A binder to this site on a nucleotidyltransferase family protein from Bacteroidota must accommodate two kinds of chemistry. The mostly helical surface offers aromatic and aliphatic groups that can be buried, but these lie among charged and amide side chains that are costly to remove from water unless they find new partners. The binder examined here is an 80-residue miniprotein. All structures are computed, and every judgement of binding rests on a prediction about the interface, with nothing measured.

Target sequence: MPIRFDERGYIIPPEKDEMSLEEFEEIFVKSFPASSTRETLFAGYISYMRHFKVEIAEDFIHWIGGSFTTKKVNPNDIDLVTIIPYETFEAHIKLIEEKFRKKSFSTYGIDAYFVATYPEGHEKFSLYQGNLAYWNNQFSKTRKNRAGQRFKRGYIQITFQKQEL

Starting binder sequence: NKKEKRLFELKEEIISLMDQINEVLDNTNDKEEIDKLLRKLEKALGEFYKIAKEIKSEEFMEIFFDLPKDYIKVVDRIYQ

Computed backbone of the complex, before any changes:
Amino acid sequence: MPIRFDERGYIIPPEKDEMSLEEFEEIFVKSFPASSTRETLFAGYISYMRHFKVEIAEDFIHWIGGSFTTKKVNPNDIDLVTIIPYETFEAHIKLIEEKFRKKSFSTYGIDAYFVATYPEGHEKFSLYQGNLAYWNNQFSKTRKNRAGQRFKRGYIQITFQKQEL
Amino acid sequence: NKKEKRLFELKEEIISLMDQINEVLDNTNDKEEIDKLLRKLEKALGEFYKIAKEIKSEEFMEIFFDLPKDYIKVVDRIYQ
């Protein structure tokens, strides 16, 4: 995969990039043999994703940002937004909040957030769009430098779907 | 203009609703009242996002950035 990093260690092009889980591992884990944290963090992410599939839903989207998706050798966590239909979110809200949000860091090394999707025409459709725009803005900009400036950066999307024939 | 005036009105309403939710949480923790206020809050936020998207103003992008952060904190408090 020809993902490249700019001089500041951010993905080029500085956009949301769709990739498979295999591509993600190759670029952000296997390409960092000197890292002391990336293999453990990735194992935690795999456990998180597999537990989520079994306990919550097989269809969801992950947005992955923060320092894990940069050239930083030893990031300390994985910043994750999970995007799921509102029916799924509401049906499992207690388990999501307790296991997959509040305890996500201590259990899995994940700094976890959620966006519930709503279909066009639903009274909460605009709320969903605003929440999604908020997380896109959070993940698509660098931290403030000493001059208070932020620059555009890329981040990763992985789509998980139930396997069908 | 009218859209900018409406955004400021919605911002004030959103802040007031969050304060009311926090007050109910601090005092009675009345689940029915919290749910009622939350529905009003989310409706106001939805309208705010819709209008803010149309304006593309740096000033309103700053307001947009702060309101979702505070909303997330309120929701987290509700579900603790």

In the starting model, the binder engages the target through its second and third helices. On helix 2, Glu42 forms a salt bridge with target Lys124 and lies against Leu127, while Tyr49 covers target Leu127 and Gly130. On helix 3, Pro68 and Ile72 meet target Tyr134, with Ile72 also reaching Trp135. Binder Asp76 pairs with target Arg101, and binder Tyr79 rests on target Ile93 and makes a backbone hydrogen bond with Lys102. Each variant is built from and compared with the best design so far, called the reference, which is initially this starting design.

## Variant 1: positions 64 and 65

With histidine in place of both Phe64 and Phe65, the binder comes out behind in the prediction. In the reference, these helix 3 residues have little to do with the target: Phe64 makes no lasting contact, and Phe65 only grazes target Tyr134. The variant cannot be placed reliably, so contacts do not explain the loss, although more polar rings might disturb the binder's own packing. Neither substitution is kept.

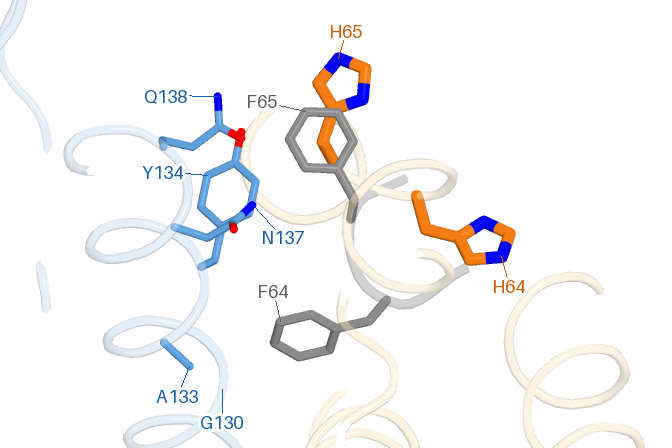
Histidine in place of binder Phe64 and Phe65, with old side chains in gray, new ones in orange, and target residues including Gly130, Tyr134 and Asn137 in blue. These views use one predicted model apiece and draw its polar contacts as dashes; a bond that most other predictions lack is treated as absent in the text.

## Variant 2: positions 49 and 72

Asparagine in place of Tyr49, together with leucine in place of Ile72, also falls behind the reference. Both original residues cover largely nonpolar parts of the target, Tyr49 at Leu127 and Gly130, and Ile72 at Tyr134 and Trp135. Asparagine is smaller and more polar than tyrosine, and leucine branches differently from isoleucine. Either could loosen the fit, but the modelled complex is too uncertain to distinguish them.

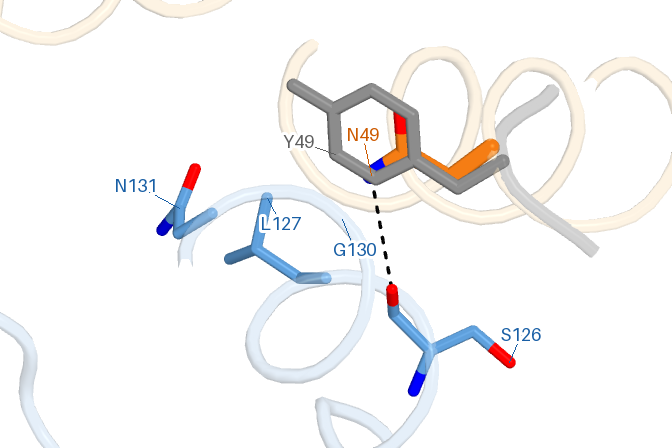
Asparagine in place of binder Tyr49, beside target Ser126, Leu127, Gly130 and Asn131.

## Variant 3: positions 42 and 64

The prediction puts a variant with glutamine in place of Glu42 and isoleucine in place of Phe64 far behind. Glutamine retains the length of glutamate but lacks the charge needed for the salt bridge with target Lys124. That loss is a plausible cause, though no dependable arrangement emerges, and removing the ring at position 64 may also matter within the binder.

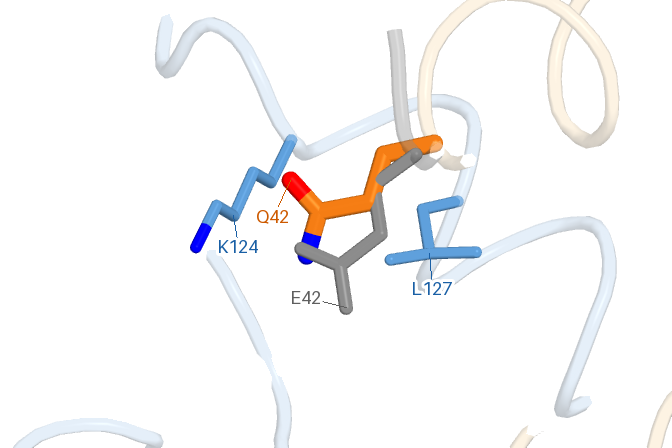
Glutamine in place of binder Glu42, with target Lys124 and Leu127.

## Variant 4: positions 42 and 50

Tyrosine in place of Glu42 and alanine in place of Lys50 leave the design behind in the prediction. Helix 2 again gives up the acid that pairs with target Lys124, along with a lysine that merely brushes target Ser126. A tyrosine could in principle lie against target Leu127, but there is no trustworthy model to show such compensation. The starting design remains the reference.

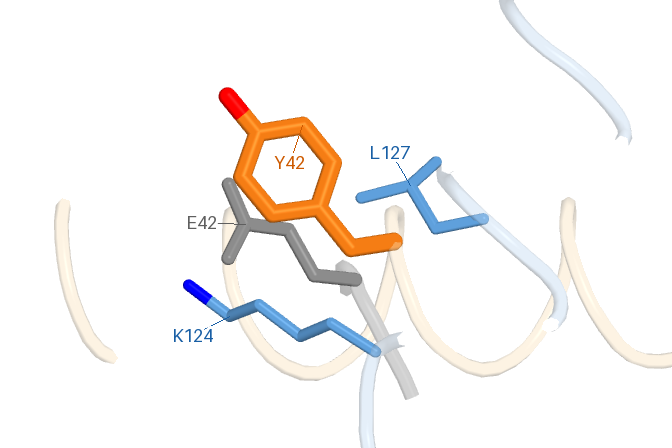
Tyrosine in place of binder Glu42, near target Lys124 and Leu127.

## Variant 5: positions 65 and 79

This variant carries histidine in place of Phe65 and phenylalanine in place of Tyr79, and it comes out behind. In the reference, Phe65 is at the fringe of target Tyr134, while Tyr79 engages target Ile93 and Lys102. The new contacts cannot be read with confidence. Because histidine at position 65 also occurs in variant 1, the setback cannot simply be assigned to the missing tyrosine hydroxyl.

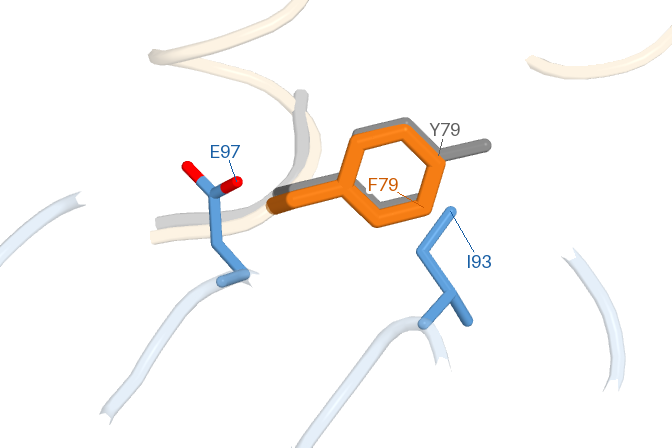
Phenylalanine in place of binder Tyr79, with target Ile93 and Glu97.

## Variant 6: positions 46 and 49

With lysine in place of Gly46 and isoleucine in place of Tyr49, the design drops far behind in the prediction. Gly46 lies just within reach of target Ser126 and Leu127, so a long side chain there may obstruct the approach of helix 2. Isoleucine meanwhile removes the flat ring that covers target Leu127 and Gly130. Both explanations are inferred from the reference, since the variant finds no well-defined position on the target.

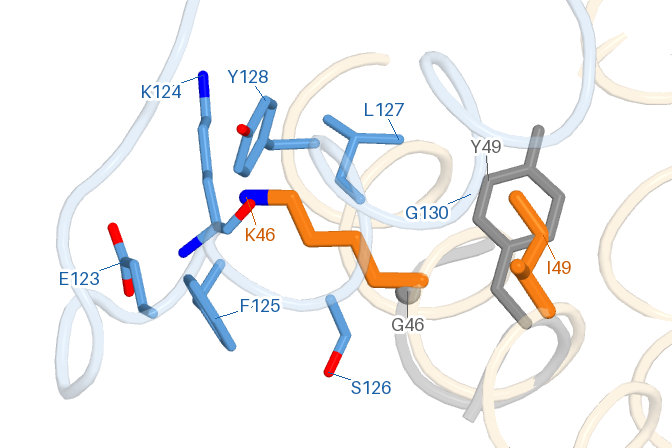
Lysine in place of binder Gly46 and isoleucine in place of Tyr49, superimposed on the reference pose near target Ser126, Leu127 and Gly130.

## Variant 7: positions 39 and 76

Tyrosine in place of Arg39, combined with glutamine in place of Asp76, comes out ahead in the prediction. On helix 2, Arg39 has no steady partner, whereas Tyr39 forms a hydrogen bond with target Glu123. On helix 3, Asp76 makes its salt bridge with target Arg101 at the price of sitting near the like charge of target Glu97. Neutral Gln76 gives up the bridge but still lies against Arg101, and presumably relieves the repulsion.

Elsewhere, binder Tyr49 gains a hydrogen bond to target Asn131, and Phe65 settles against target Asn137. The improvement belongs to the pair of substitutions, and both are carried into the new reference.

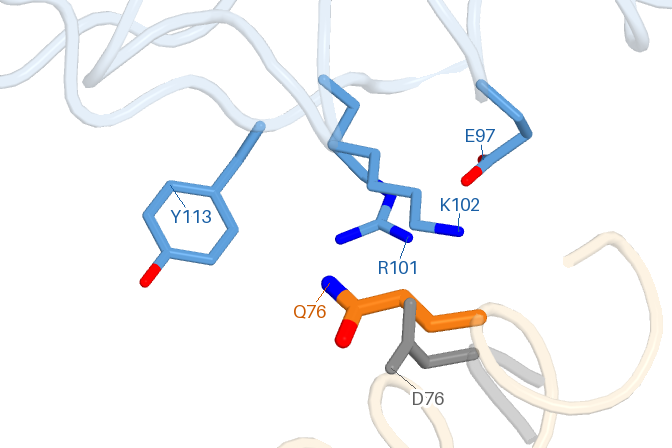
Glutamine in place of binder Asp76, among target Glu97, Arg101, Lys102 and Tyr113.

## Variant 8: positions 46 and 49

Arginine in place of Gly46 and phenylalanine in place of Tyr49 put the binder far behind the new reference. Phenylalanine keeps the ring but lacks the hydroxyl available for hydrogen bonding to target Asn131. Arginine, like lysine before it, adds bulk and positive charge where glycine skims target Ser126 and Leu127. Crowding is a reasonable suspicion, although the binder's placement is again unresolved, and the pair is discarded.

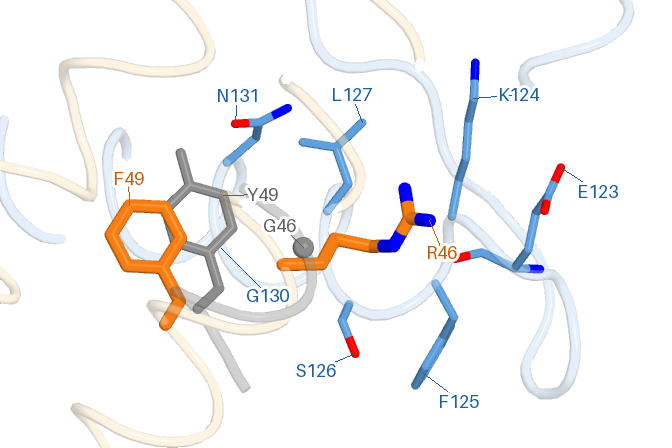
Arginine in place of binder Gly46 and phenylalanine in place of Tyr49, overlaid on the reference pose near target Ser126, Leu127, Gly130 and Asn131.

## Variant 9: positions 49 and 68

With phenylalanine in place of both Tyr49 and Pro68, the variant comes out far ahead in the prediction. The ring at position 49 leaves target Leu127 and loses the hydrogen bond to Asn131, lying instead across Gln129, Gly130 and Ala133. Glycine and alanine leave a shallow patch on a helix, which suits a flat ring. Where Pro68 meets only target Tyr134, Phe68 reaches Asn131 as well, and replacing proline may also make helix 3 more regular.

Relative to the reference, the model also gains packing of binder Tyr39 against target Glu123 and of binder Lys69 against target Tyr134, along with the backbone hydrogen bond between Tyr79 and target Lys102 seen in the starting design. Both substitutions pass into the reference. Since Phe49 is shared with variant 8, the contrast suggests that Arg46 is harmful, that Phe68 is helpful, or both.

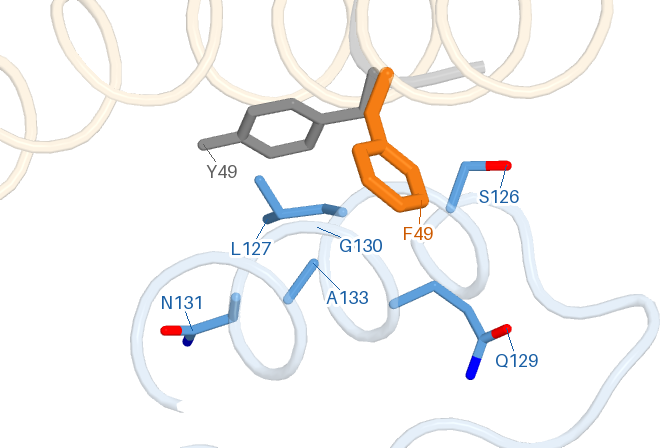
Phenylalanine in place of binder Tyr49, with target Leu127, Gln129, Gly130, Asn131 and Ala133.

## Variant 10: positions 39 and 69

Phenylalanine in place of Tyr39 and arginine in place of Lys69 leave the prediction about level. Phe39 loses the hydrogen bond to target Glu123 and scarcely reaches that residue, while Arg69 leans on target Tyr134 as lysine does. The bond between binder Tyr79 and target Lys102 also disappears. These hydrogen bonds seem dispensable here, unless arginine offsets their loss, and the reference stands.

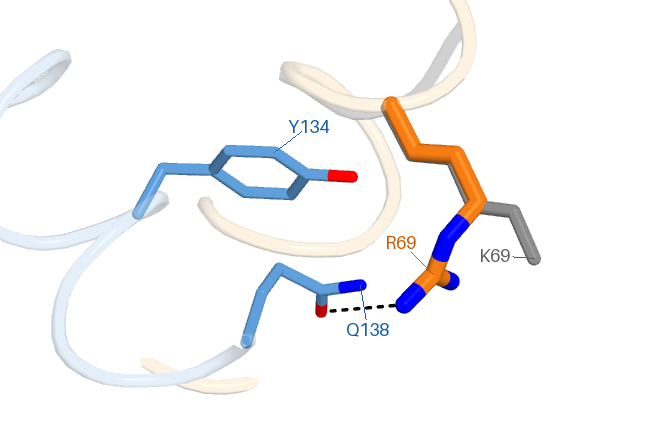
Arginine in place of binder Lys69, beside target Tyr134 and Gln138.

## Variant 11: positions 49 and 65

A variant with leucine in place of both Phe49 and Phe65 comes out far behind. Leu49 retains target Gln129 but no longer covers Gly130 or Ala133. Leu65 keeps target Tyr134 and Asn137 but likewise loses Ala133. Other contacts shift: binder Phe68 now meets target Leu127 and Gly130, binder Tyr71 reaches Leu127, and binder Ile72 parts from target Tyr113. Hydrophobicity alone therefore appears insufficient, and at least one of the rings is probably needed to span this shallow surface.

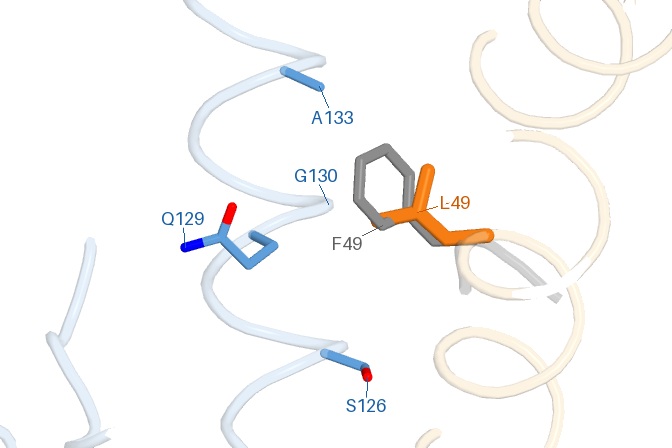
Leucine in place of binder Phe49, with target Ser126, Gln129, Gly130 and Ala133.

## Variant 12: positions 49 and 76

With tyrosine in place of Phe49 and glutamate in place of Gln76, the design is roughly even with the reference. Tyr49 covers target Gln129, Gly130 and Ala133 just as phenylalanine does. This suggests that the hydroxyl matters little, and points toward Phe68 as the main contributor in variant 9 without isolating it. Glu76 leaves target Arg101 and only brushes Tyr113, at no evident net cost. Neither substitution is adopted.

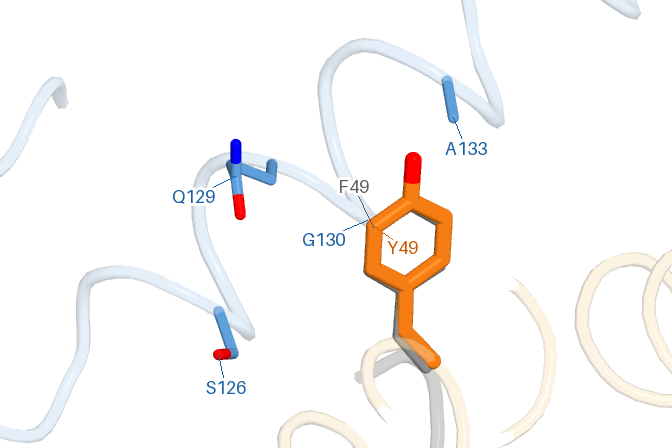
Tyrosine in place of binder Phe49, near target Ser126, Gln129, Gly130 and Ala133.

## Variant 13: positions 62 and 69

With aspartate in place of Glu62 and glycine in place of Lys69, the prediction is essentially unchanged. The shorter acid loses a marginal contact with target Lys141, and glycine retains only a trace of the contact with target Tyr134. Both helix 3 positions appear peripheral, perhaps because Tyr134 is already well covered by binder Phe65, Phe68 and Ile72. The reference is retained.

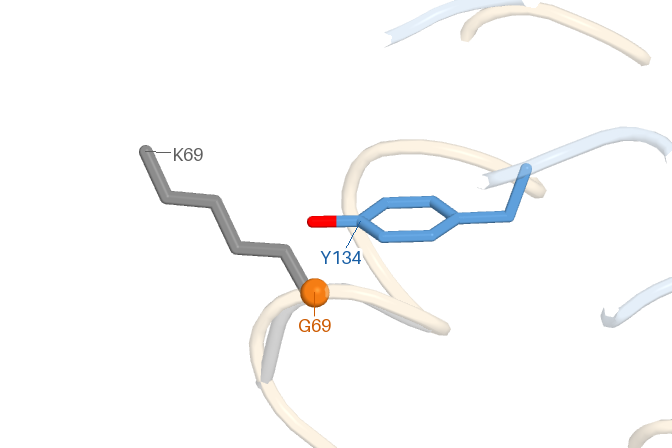
Glycine in place of binder Lys69, next to target Tyr134.

## Variant 14: positions 39 and 42

Phenylalanine in place of Tyr39, with aspartate in place of Glu42, comes out neither ahead nor behind. Phe39 rests against target Glu123 without a hydrogen bond, and binder Tyr79 again loses its bond to target Lys102. Although shorter than glutamate, Asp42 preserves the salt bridge and lies against both Lys124 and Leu127 of the target. Taken with variants 3 and 4, this suggests that charge matters more than length at position 42. The reference does not change.

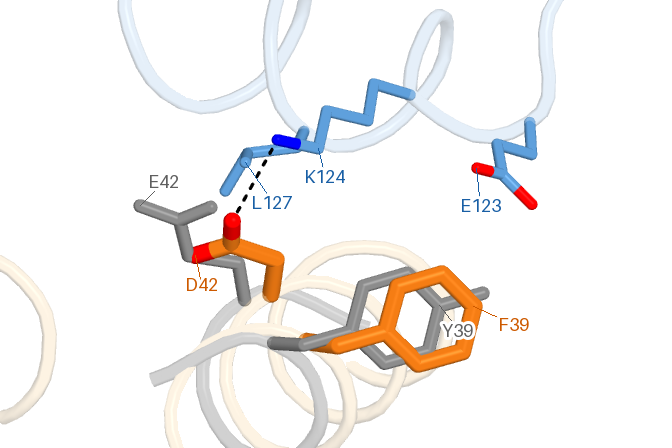
Aspartate in place of binder Glu42 and phenylalanine in place of Tyr39, with target Glu123, Lys124 and Leu127.

## Variant 15: positions 50 and 69

Aspartate in place of Lys50 and glycine in place of Lys69 give a design on a par with the reference. Asp50 turns a glancing contact with target Ser126 into a hydrogen bond, while Gly69 again largely withdraws from target Tyr134. The new bond brings no apparent advantage, possibly because water serves these polar groups about as well. The pair is not carried forward.

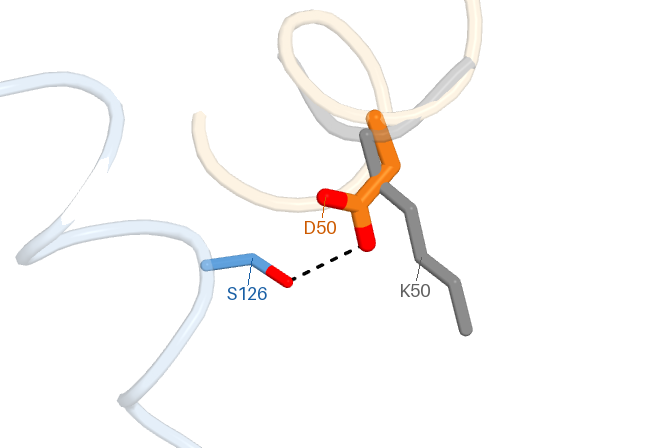
Aspartate in place of binder Lys50, beside target Ser126.

## The resulting design and the preferences of the site

The best design overall is variant 9, which comes out far ahead of the start and has a confidently predicted interface. It carries tyrosine in place of Arg39, phenylalanine in place of both Tyr49 and Pro68, and glutamine in place of Asp76.

Final binder sequence: NKKEKRLFELKEEIISLMDQINEVLDNTNDKEEIDKLLYKLEKALGEFFKIAKEIKSEEFMEIFFDLFKDYIKVVQRIYQ

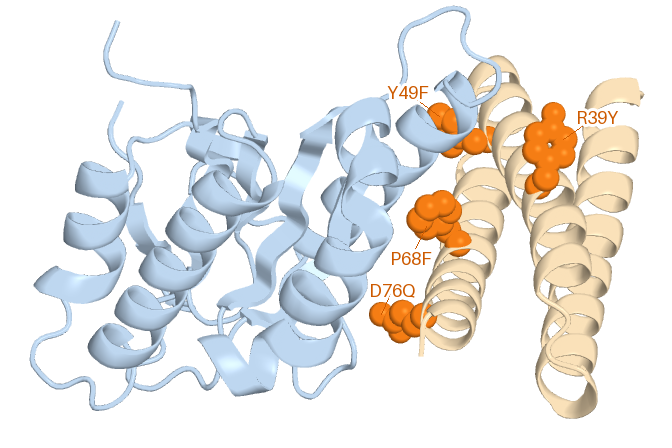
The whole final complex, with the target in pale blue, the binder in pale orange, and the side chains that differ from the start as orange spheres.

Because the substitutions come in pairs, preferences at single positions remain inferences. Chiefly, the predictions favor aromatic coverage of the target helix from Gln129 to Asn137. This means phenylalanine or tyrosine at binder position 49 over target Gly130 and Ala133, and phenylalanines at positions 65 and 68 around target Tyr134. In the final model, binder Phe64 adds contact with target Gly130, Ile72 meets target Tyr113, Tyr134 and Trp135, and Tyr79 extends the interface to target Ile93 and Glu97.

Around this core, the predictions favor an acid of either length at binder position 42, facing target Lys124, and retention of glycine at position 46. They accept tyrosine or phenylalanine at position 39 and glutamine or glutamate at 76, and they tolerate changes at 50, 62 and 69. The changes they suggest avoiding are long basic side chains at position 46, loss of the negative charge at 42, and aliphatic or smaller polar replacements for the rings at 49, 64 and 65.